# Side-chain replacements in a minibinder against DNA recombination-mediator protein A

The target was DNA recombination-mediator protein A from Actinomycetes, possibly a single domain of it. Its site comprised a strand, the neighbouring helical surface and adjoining loops.

Target sequence: MLKIGVTGHRLLTEKIAAYADQWITGFLSGRDTDIIGMTSLADGADQLFARAVLQRGGTLQAVIPARDYAGTIIDRASYYDLIAAATTVTELDYDHALPTAYMAAGKYIVDNSDVVVAIWDGNPGRGPGGTADAVAYARQVGRQVHVCWPPGVARPTYPR

Starting 64-residue minibinder: MRRKREMQTWTKPQLKAAVEEALDEYLAMEEAGASPEEIQDFKDDLSAVELAGLEFAIERHRAQ

The two are predicted to dock like this:
Amino acid sequence: MLKIGVTGHRLLTEKIAAYADQWITGFLSGRDTDIIGMTSLADGADQLFARAVLQRGGTLQAVIPARDYAGTIIDRASYYDLIAAATTVTELDYDHALPTAYMAAGKYIVDNSDVVVAIWDGNPGRGPGGTADAVAYARQVGRQVHVCWPPGVARPTYPR
Amino acid sequence: MRRKREMQTWTKPQLKAAVEEALDEYLAMEEAGASPEEIQDFKDDLSAVELAGLEFAIERHRAQ
Repeated sequence: MLKIGVTGHRLLTEKIAAYADQWITGFLSGRDTDIIGMTSLADGADQLFARAVLQRGGTLQAVIPARDYAGTIIDRASYYDLIAAATTVTELDYDHALPTAYMAAGKYIVDNSDVVVAIWDGNPGRGPGGTADAVAYARQVGRQVHVCWPPGVARPTYPR
Repeated sequence: MRRKREMQTWTKPQLKAAVEEALDEYLAMEEAGASPEEIQDFKDDLSAVELAGLEFAIERHRAQ
């Protein structure tokens, strides 16, 4: 049994998402054991990873950072479907989906995983509690981090 | 504060049962003519994942 924590960017272009889907599928097929995916089910990287885990016959453990977290999710139908598919759902003790809650969720996922997958352009974060912070923590505590990003592709910016 | 502020873990059957129970209570409150304030107080007493599940279940129910 291998428990894989995921972190990654929420905004993925179609090209980046296709690359990540192929990469994750290959990463998971190389494993000869049962897979547990641990994720907060955010848009983008989290939901992409979660679906790949289920497609491969693995299971999900969801980690919900805060009480109002669902309000930050764009694809809520997918979010609710994935929660319903998860074998466990852990709610952290925070009222608001702010950096402190995101940091706590990232730490929880890393602390409870054997390895970490990061859908991450390799750059410093744009604020506390993001992908860069989760990766830094994972490395600090000795978890192997597998970084997935198409070479030479810039991270998209949010529309204005 | 009315809500438990500790970390909590739900199993799949526990969450499904909790959401079904919350939907039944919500529908009973509506049929009984509960005020918007009473309904909001009920929702405020739910965990985040129960509330999310309830809101999704309400939308599905209304689409029938």

All structures and binding effects described here were computed, and none was measured in a laboratory. The starting binder paired a short strand with target Val89 and Glu91 and laid its third helix against target Tyr80. Each candidate was built from, and compared with, the best design so far, termed the baseline. Replacements always refer to the binder.

## p.Lys12His

For p.Lys12His, predicted binding to the target was lower. In the binder's first helix, Lys12 had packed against target Thr87 and shared a backbone hydrogen bond with it. The candidate could not be placed reliably, perhaps because the shorter, mostly neutral histidine substituted poorly for a long, flexible cation.

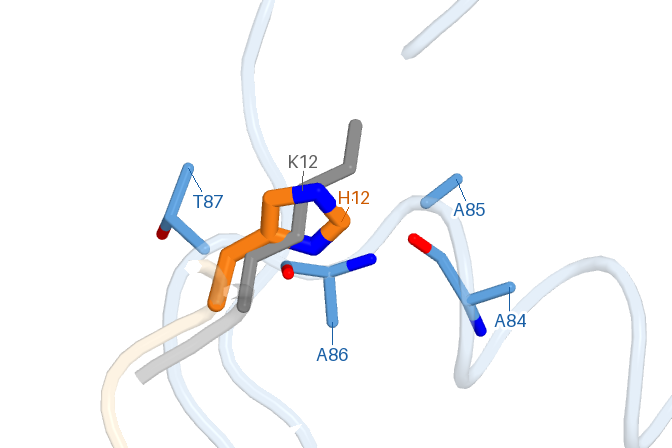
Close-up of p.Lys12His near target Ala85 and Thr87, with the old side chain gray, the new one orange and target residues blue. Here and below, any dashes link polar atoms that lie close in one sampled model; some don't hold up in repeat predictions, and the text doesn't count them.

## p.Met7Leu + p.Trp10Val + p.Val49Lys

With p.Met7Leu + p.Trp10Val + p.Val49Lys, the binder was predicted to grip the target worse, and its position became uncertain. Binder Met7, in a loop, had rested on target Thr90, Leu92 and Tyr108, while Trp10 paired with the backbone of target Val89 and Val49 packed against that same residue. Introducing charge at this hydrophobic contact was one plausible cost.

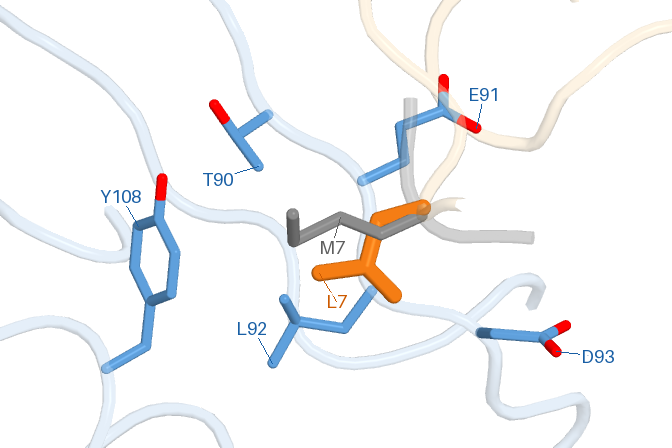
p.Met7Leu, overlaid on the earlier pose, beside target Thr90, Leu92 and Tyr108.

## p.Met7Gln + p.Ser47Asp + p.Arg60Gln

Introducing p.Met7Gln + p.Ser47Asp + p.Arg60Gln lowered predicted binding and left no dependable arrangement. The replacements made a hydrophobic contact polar, put an acid in a loop grazing target Arg67 and Glu91, and removed the charge that paired with target Asp81. Any of these could have contributed.

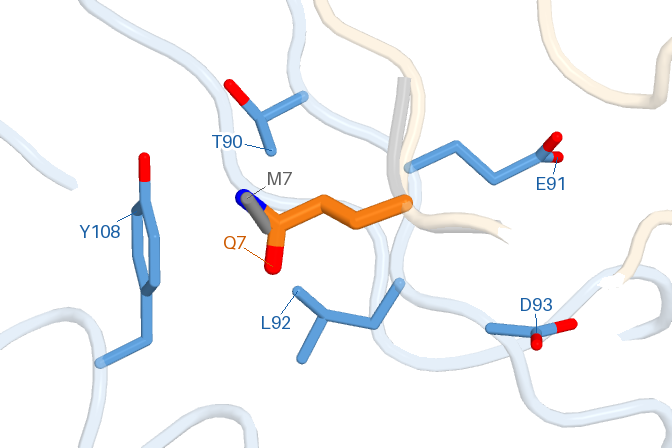
p.Met7Gln beside target Thr90, Leu92 and Tyr108.

## p.Lys12Ala + p.Leu46Ile

Carrying p.Lys12Ala + p.Leu46Ile, the binder was impaired in predicted binding, with no trustworthy placement. Alanine lacked the chain that had lain against target Thr87. Binder Leu46 had bonded to target Arg67 through its backbone, which a β-branched isoleucine might have constrained.

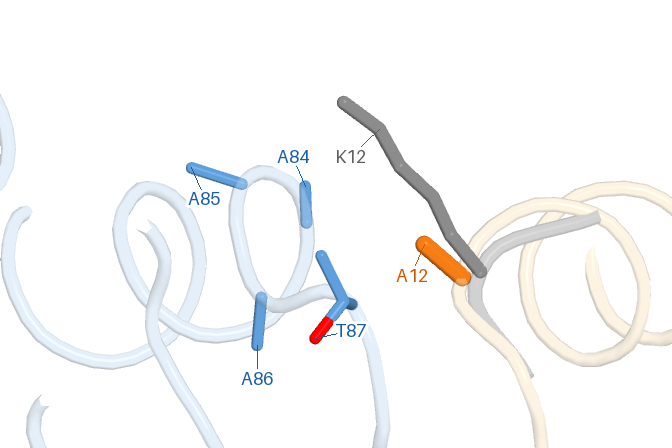
p.Lys12Ala beside target Ala85 and Thr87.

## p.Val49Ala

Relative to the baseline, p.Val49Ala greatly strengthened the predicted association. Early in the binder's third helix, alanine retained the packing on target Val89 and added a backbone hydrogen bond to target Glu91. Binder Leu15, Ala48 and Ala52 gained contacts with target Val89, Ile64 and Ile83, respectively, suggesting that the smaller side chain let the helix settle closer. This candidate became the baseline.

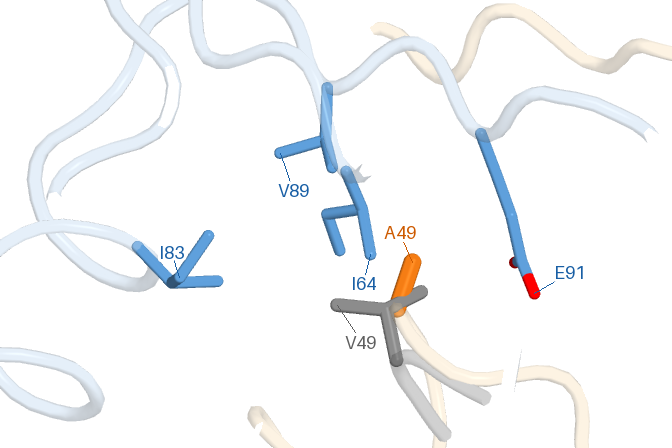
p.Val49Ala among target Ile64, Ile83, Val89 and Glu91.

## p.Leu15Arg + p.Ala49Asp + p.Phe56Tyr

For p.Leu15Arg + p.Ala49Asp + p.Phe56Tyr, predicted binding was much lower, and the complex was poorly defined. Binder Leu15 and Ala49 had both touched target Val89, so charges there probably disturbed a hydrophobic patch. The hydroxyl added to binder Phe56, which had packed on target Tyr80, Asp81 and Ala84, could not be judged separately.

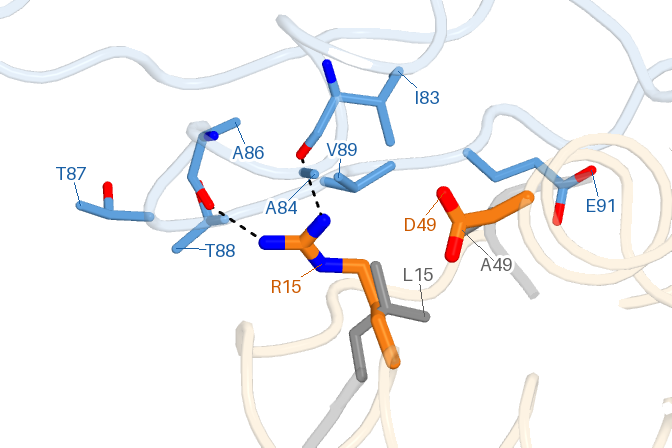
p.Leu15Arg and p.Ala49Asp near target Ile83, Val89 and Glu91.

## p.Glu6Lys + p.Met7Arg + p.Ala48Leu

With p.Glu6Lys + p.Met7Arg + p.Ala48Leu, the modelled grip was far worse, and no convincing complex emerged. Binder Glu6 had been peripheral, but Ala48 had fitted against target Ile64, Arg67 and Glu91, where leucine may have been too bulky. Arginine also brought charge to the largely hydrophobic site of binder Met7.

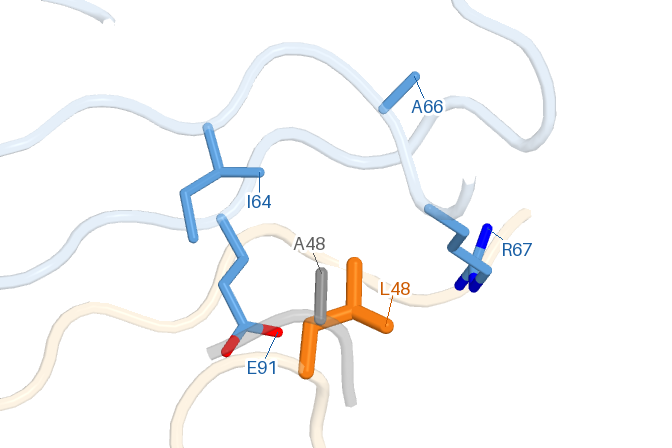
p.Ala48Leu beside target Ile64, Arg67 and Glu91.

## p.Met7Asn + p.Leu46Pro + p.Ser47Met

Introducing p.Met7Asn + p.Leu46Pro + p.Ser47Met sharply lowered predicted binding. Asparagine kept target Leu92 and bonded to the backbone of target Asp93, but lost Thr90 and Tyr108. Proline packed on target Arg67, whereas the new methionine found no lasting partner. The binder shifted and its Ala48 left target Ile64; new contacts elsewhere apparently did not compensate.

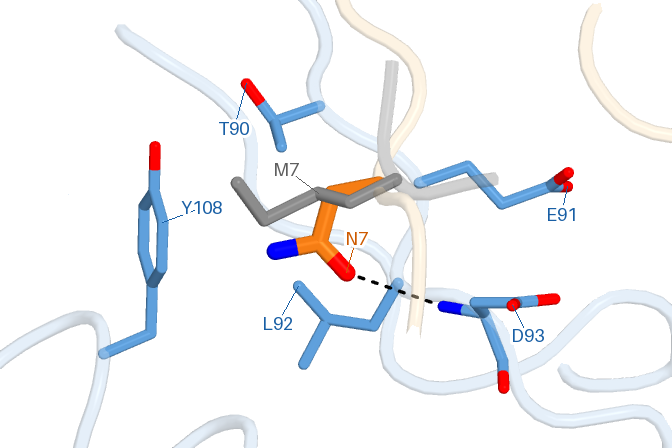
p.Met7Asn beside target Thr90, Leu92, Asp93 and Tyr108.

## p.Leu46Phe + p.Ala49Leu

Carrying p.Leu46Phe + p.Ala49Leu, the binder was severely impaired in predicted binding and could not be positioned with confidence. Binder Leu46 had only brushed target Arg67. Restoring bulk at position 49, against target Val89 and Glu91, seemed the likelier cause, since even valine had fared worse than alanine.

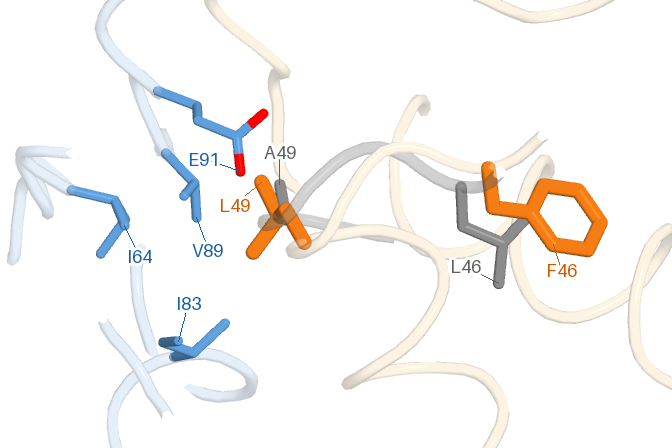
p.Ala49Leu and p.Leu46Phe, with target Ile64, Ile83, Val89 and Glu91.

## p.Glu6Arg + p.Lys12Arg + p.Ala52Leu

Relative to the baseline, p.Glu6Arg + p.Lys12Arg + p.Ala52Leu strengthened the predicted association. Binder Arg6 remained peripheral. Arg12 preserved the backbone bond with target Thr87 and added hydrogen bonds to the backbone of target Ala85 and Ala86, as suits a long hydrogen-bond donor. Binder Leu52 kept target Tyr80 and exchanged Ile83 for Tyr79, although binder Ala48 and Ala49 lost some packing. No single replacement could be credited, and all three entered the baseline.

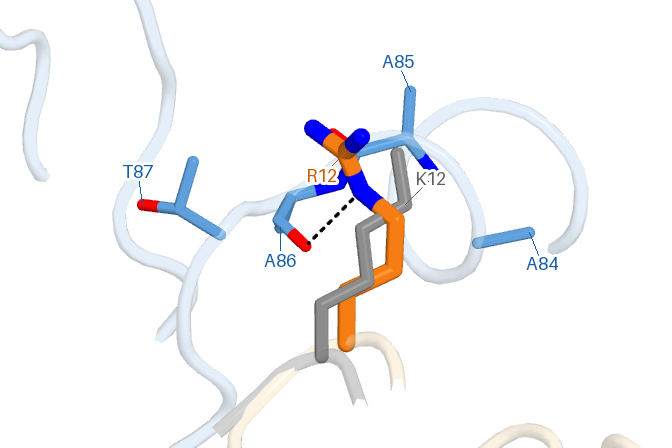
p.Lys12Arg beside target Ala85, Ala86 and Thr87.

## p.Trp10Ile + p.Ala18Gly

For p.Trp10Ile + p.Ala18Gly, predicted binding was higher. Isoleucine, a good strand former, kept the backbone bond to target Val89 but gave up tryptophan's other contacts with Val89 and Glu91. Binder position 18 had no persistent target contact before or after. Binder Leu15, Ala48 and Leu52 gained packing on target Ile83, Ile64 and Ala70, respectively, so the benefit may have been indirect. Both replacements were carried forward.

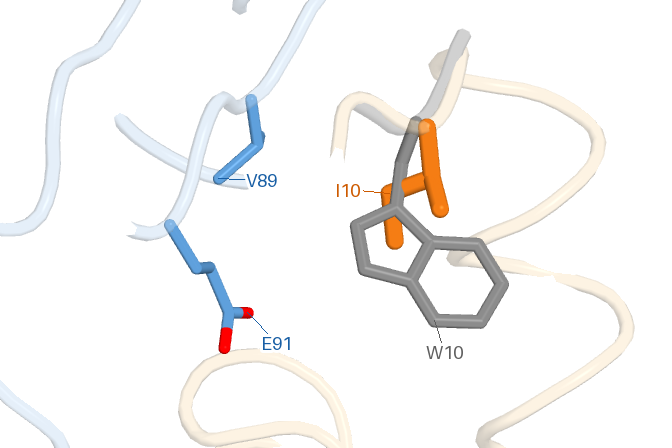
p.Trp10Ile beside target Val89 and Glu91.

## p.Gln8Arg + p.Glu55Gln

With p.Gln8Arg + p.Glu55Gln, the binder was predicted to grip about as well as before. The strand's bond to target Glu91 survived, consistent with its use of backbone atoms. Binder position 55 lost its salt bridge to target Arg76, which thus appeared dispensable unless the new arginine compensated. The baseline was retained.

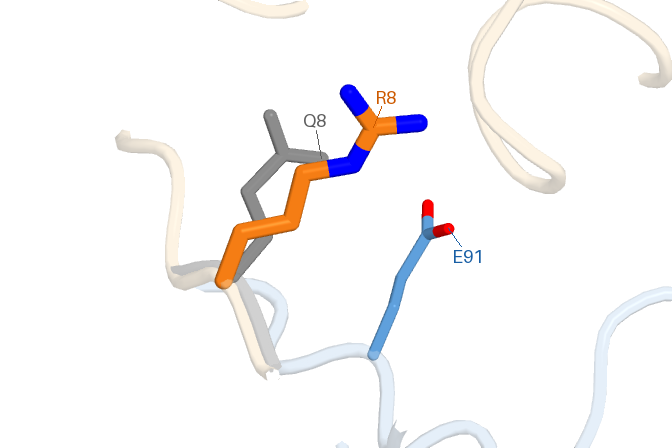
p.Gln8Arg beside target Glu91.

## p.Arg6Gln + p.Leu15Phe + p.Glu55Arg

Introducing p.Arg6Gln + p.Leu15Phe + p.Glu55Arg greatly lowered predicted binding and left the binding mode unresolved. Binder Arg6 had contributed little contact. Phenylalanine may have crowded target Ile83, where leucine had packed, and the charge reversal probably turned attraction to target Arg76 into repulsion.

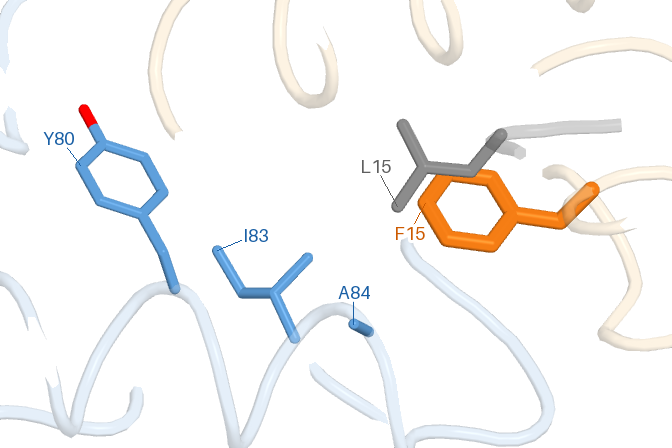
p.Leu15Phe near target Tyr80, Ile83 and Ala84.

## p.Arg12Glu + p.Asp45Asn + p.Ala49Met

Carrying p.Arg12Glu + p.Asp45Asn + p.Ala49Met, the binder was heavily impaired in predicted binding, without a credible docking position. A glutamate side chain could not donate arginine's hydrogen bond to the backbone of target Ala85, and methionine again enlarged binder position 49. Binder Asp45 had lacked a stable partner on the target.

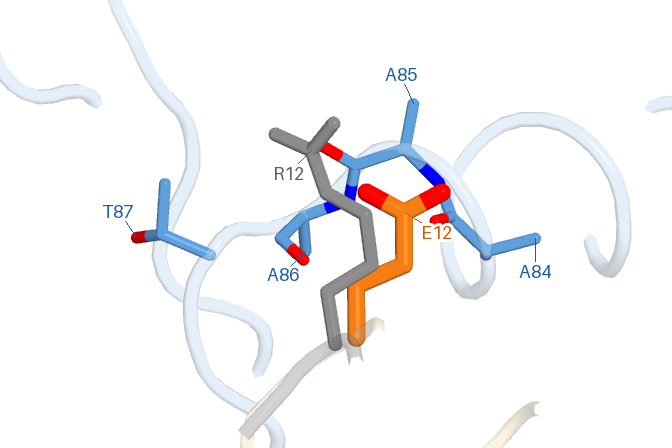
p.Arg12Glu, overlaid on the earlier pose, beside target Ala85 and Thr87.

## p.Ala48Lys + p.Gly53Asp + p.Phe56Gln

Relative to the baseline, p.Ala48Lys + p.Gly53Asp + p.Phe56Gln greatly weakened the predicted association, and the orientation became doubtful. All three lay in the binder's third helix. They introduced a long cation by target Ile64 and Arg67, put an acid near target Tyr80, and removed the ring covering target Arg76, Ala77 and Tyr80. Each plausibly disrupted close packing.

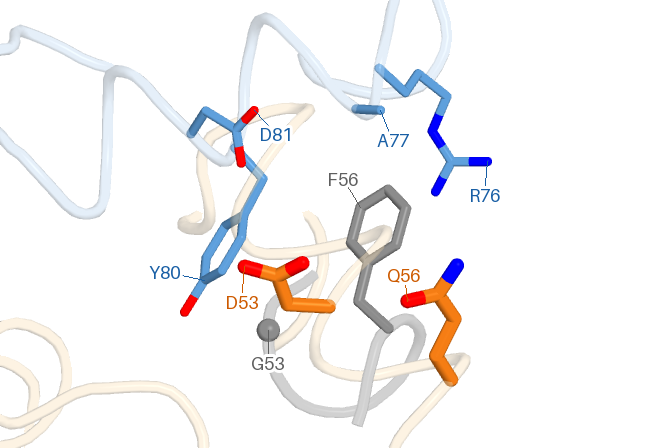
p.Phe56Gln and p.Gly53Asp, overlaid on the earlier pose, near target Arg76, Ala77 and Tyr80.

## p.Leu15Gln + p.Glu55Arg

For p.Leu15Gln + p.Glu55Arg, predicted binding was much lower, with no reliable fit. Glutamine offered target Ile83 a polar partner in place of leucine, and arginine again replaced the acid facing target Arg76. Their effects could not be separated.

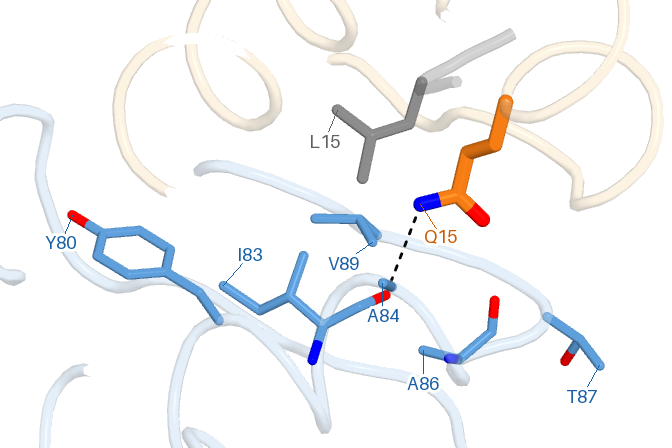
p.Leu15Gln near target Tyr80, Ile83 and Val89.

## The final design and the target's preferences

The best design carried p.Glu6Arg + p.Trp10Ile + p.Lys12Arg + p.Ala18Gly + p.Val49Ala + p.Ala52Leu. It had a confidently modelled interface and was predicted to bind far better than the starting design.

Final sequence: MRRKRRMQTITRPQLKAGVEEALDEYLAMEEAGASPEEIQDFKDDLSAAELLGLEFAIERHRAQ

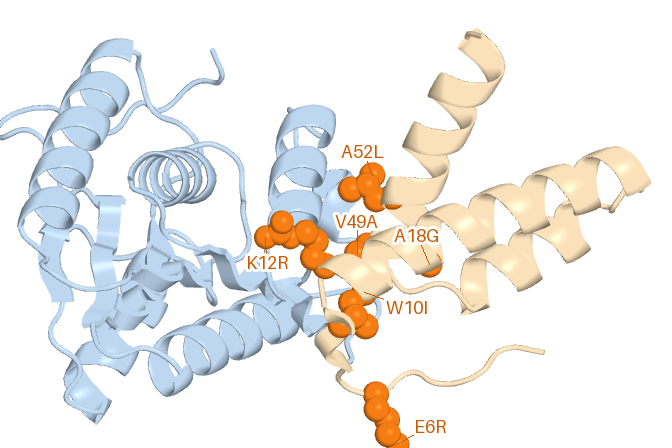
The final complex, with the target pale blue, the binder pale orange and side chains differing from the start as orange spheres.

The predictions favored a binder strand at positions 8 to 10 paired with target Val89 and Glu91, flanked by methionine at 7 against target Thr90, Leu92 and Tyr108, and by a long cation at 12 near target Ala85 and Thr87. The clearest preference was for alanine at binder position 49, whose backbone, like that of Ala48, bonded to target Glu91. Hydrophobic side chains completed the interface: binder Leu15 on target Ile83, and binder Leu52 and Phe56 around target Tyr80.

The predictions disfavored bulk or charge at binder positions 48 and 49, polar residues at 7, 15 and 56, an aromatic ring at 15, and shorter or acidic residues at 12. Opposite target Arg76, they tolerated an acid or a neutral amide at position 55 but disfavored arginine. Only p.Lys12His and p.Val49Ala were examined alone, so the other preferences remained inferences from combined replacements.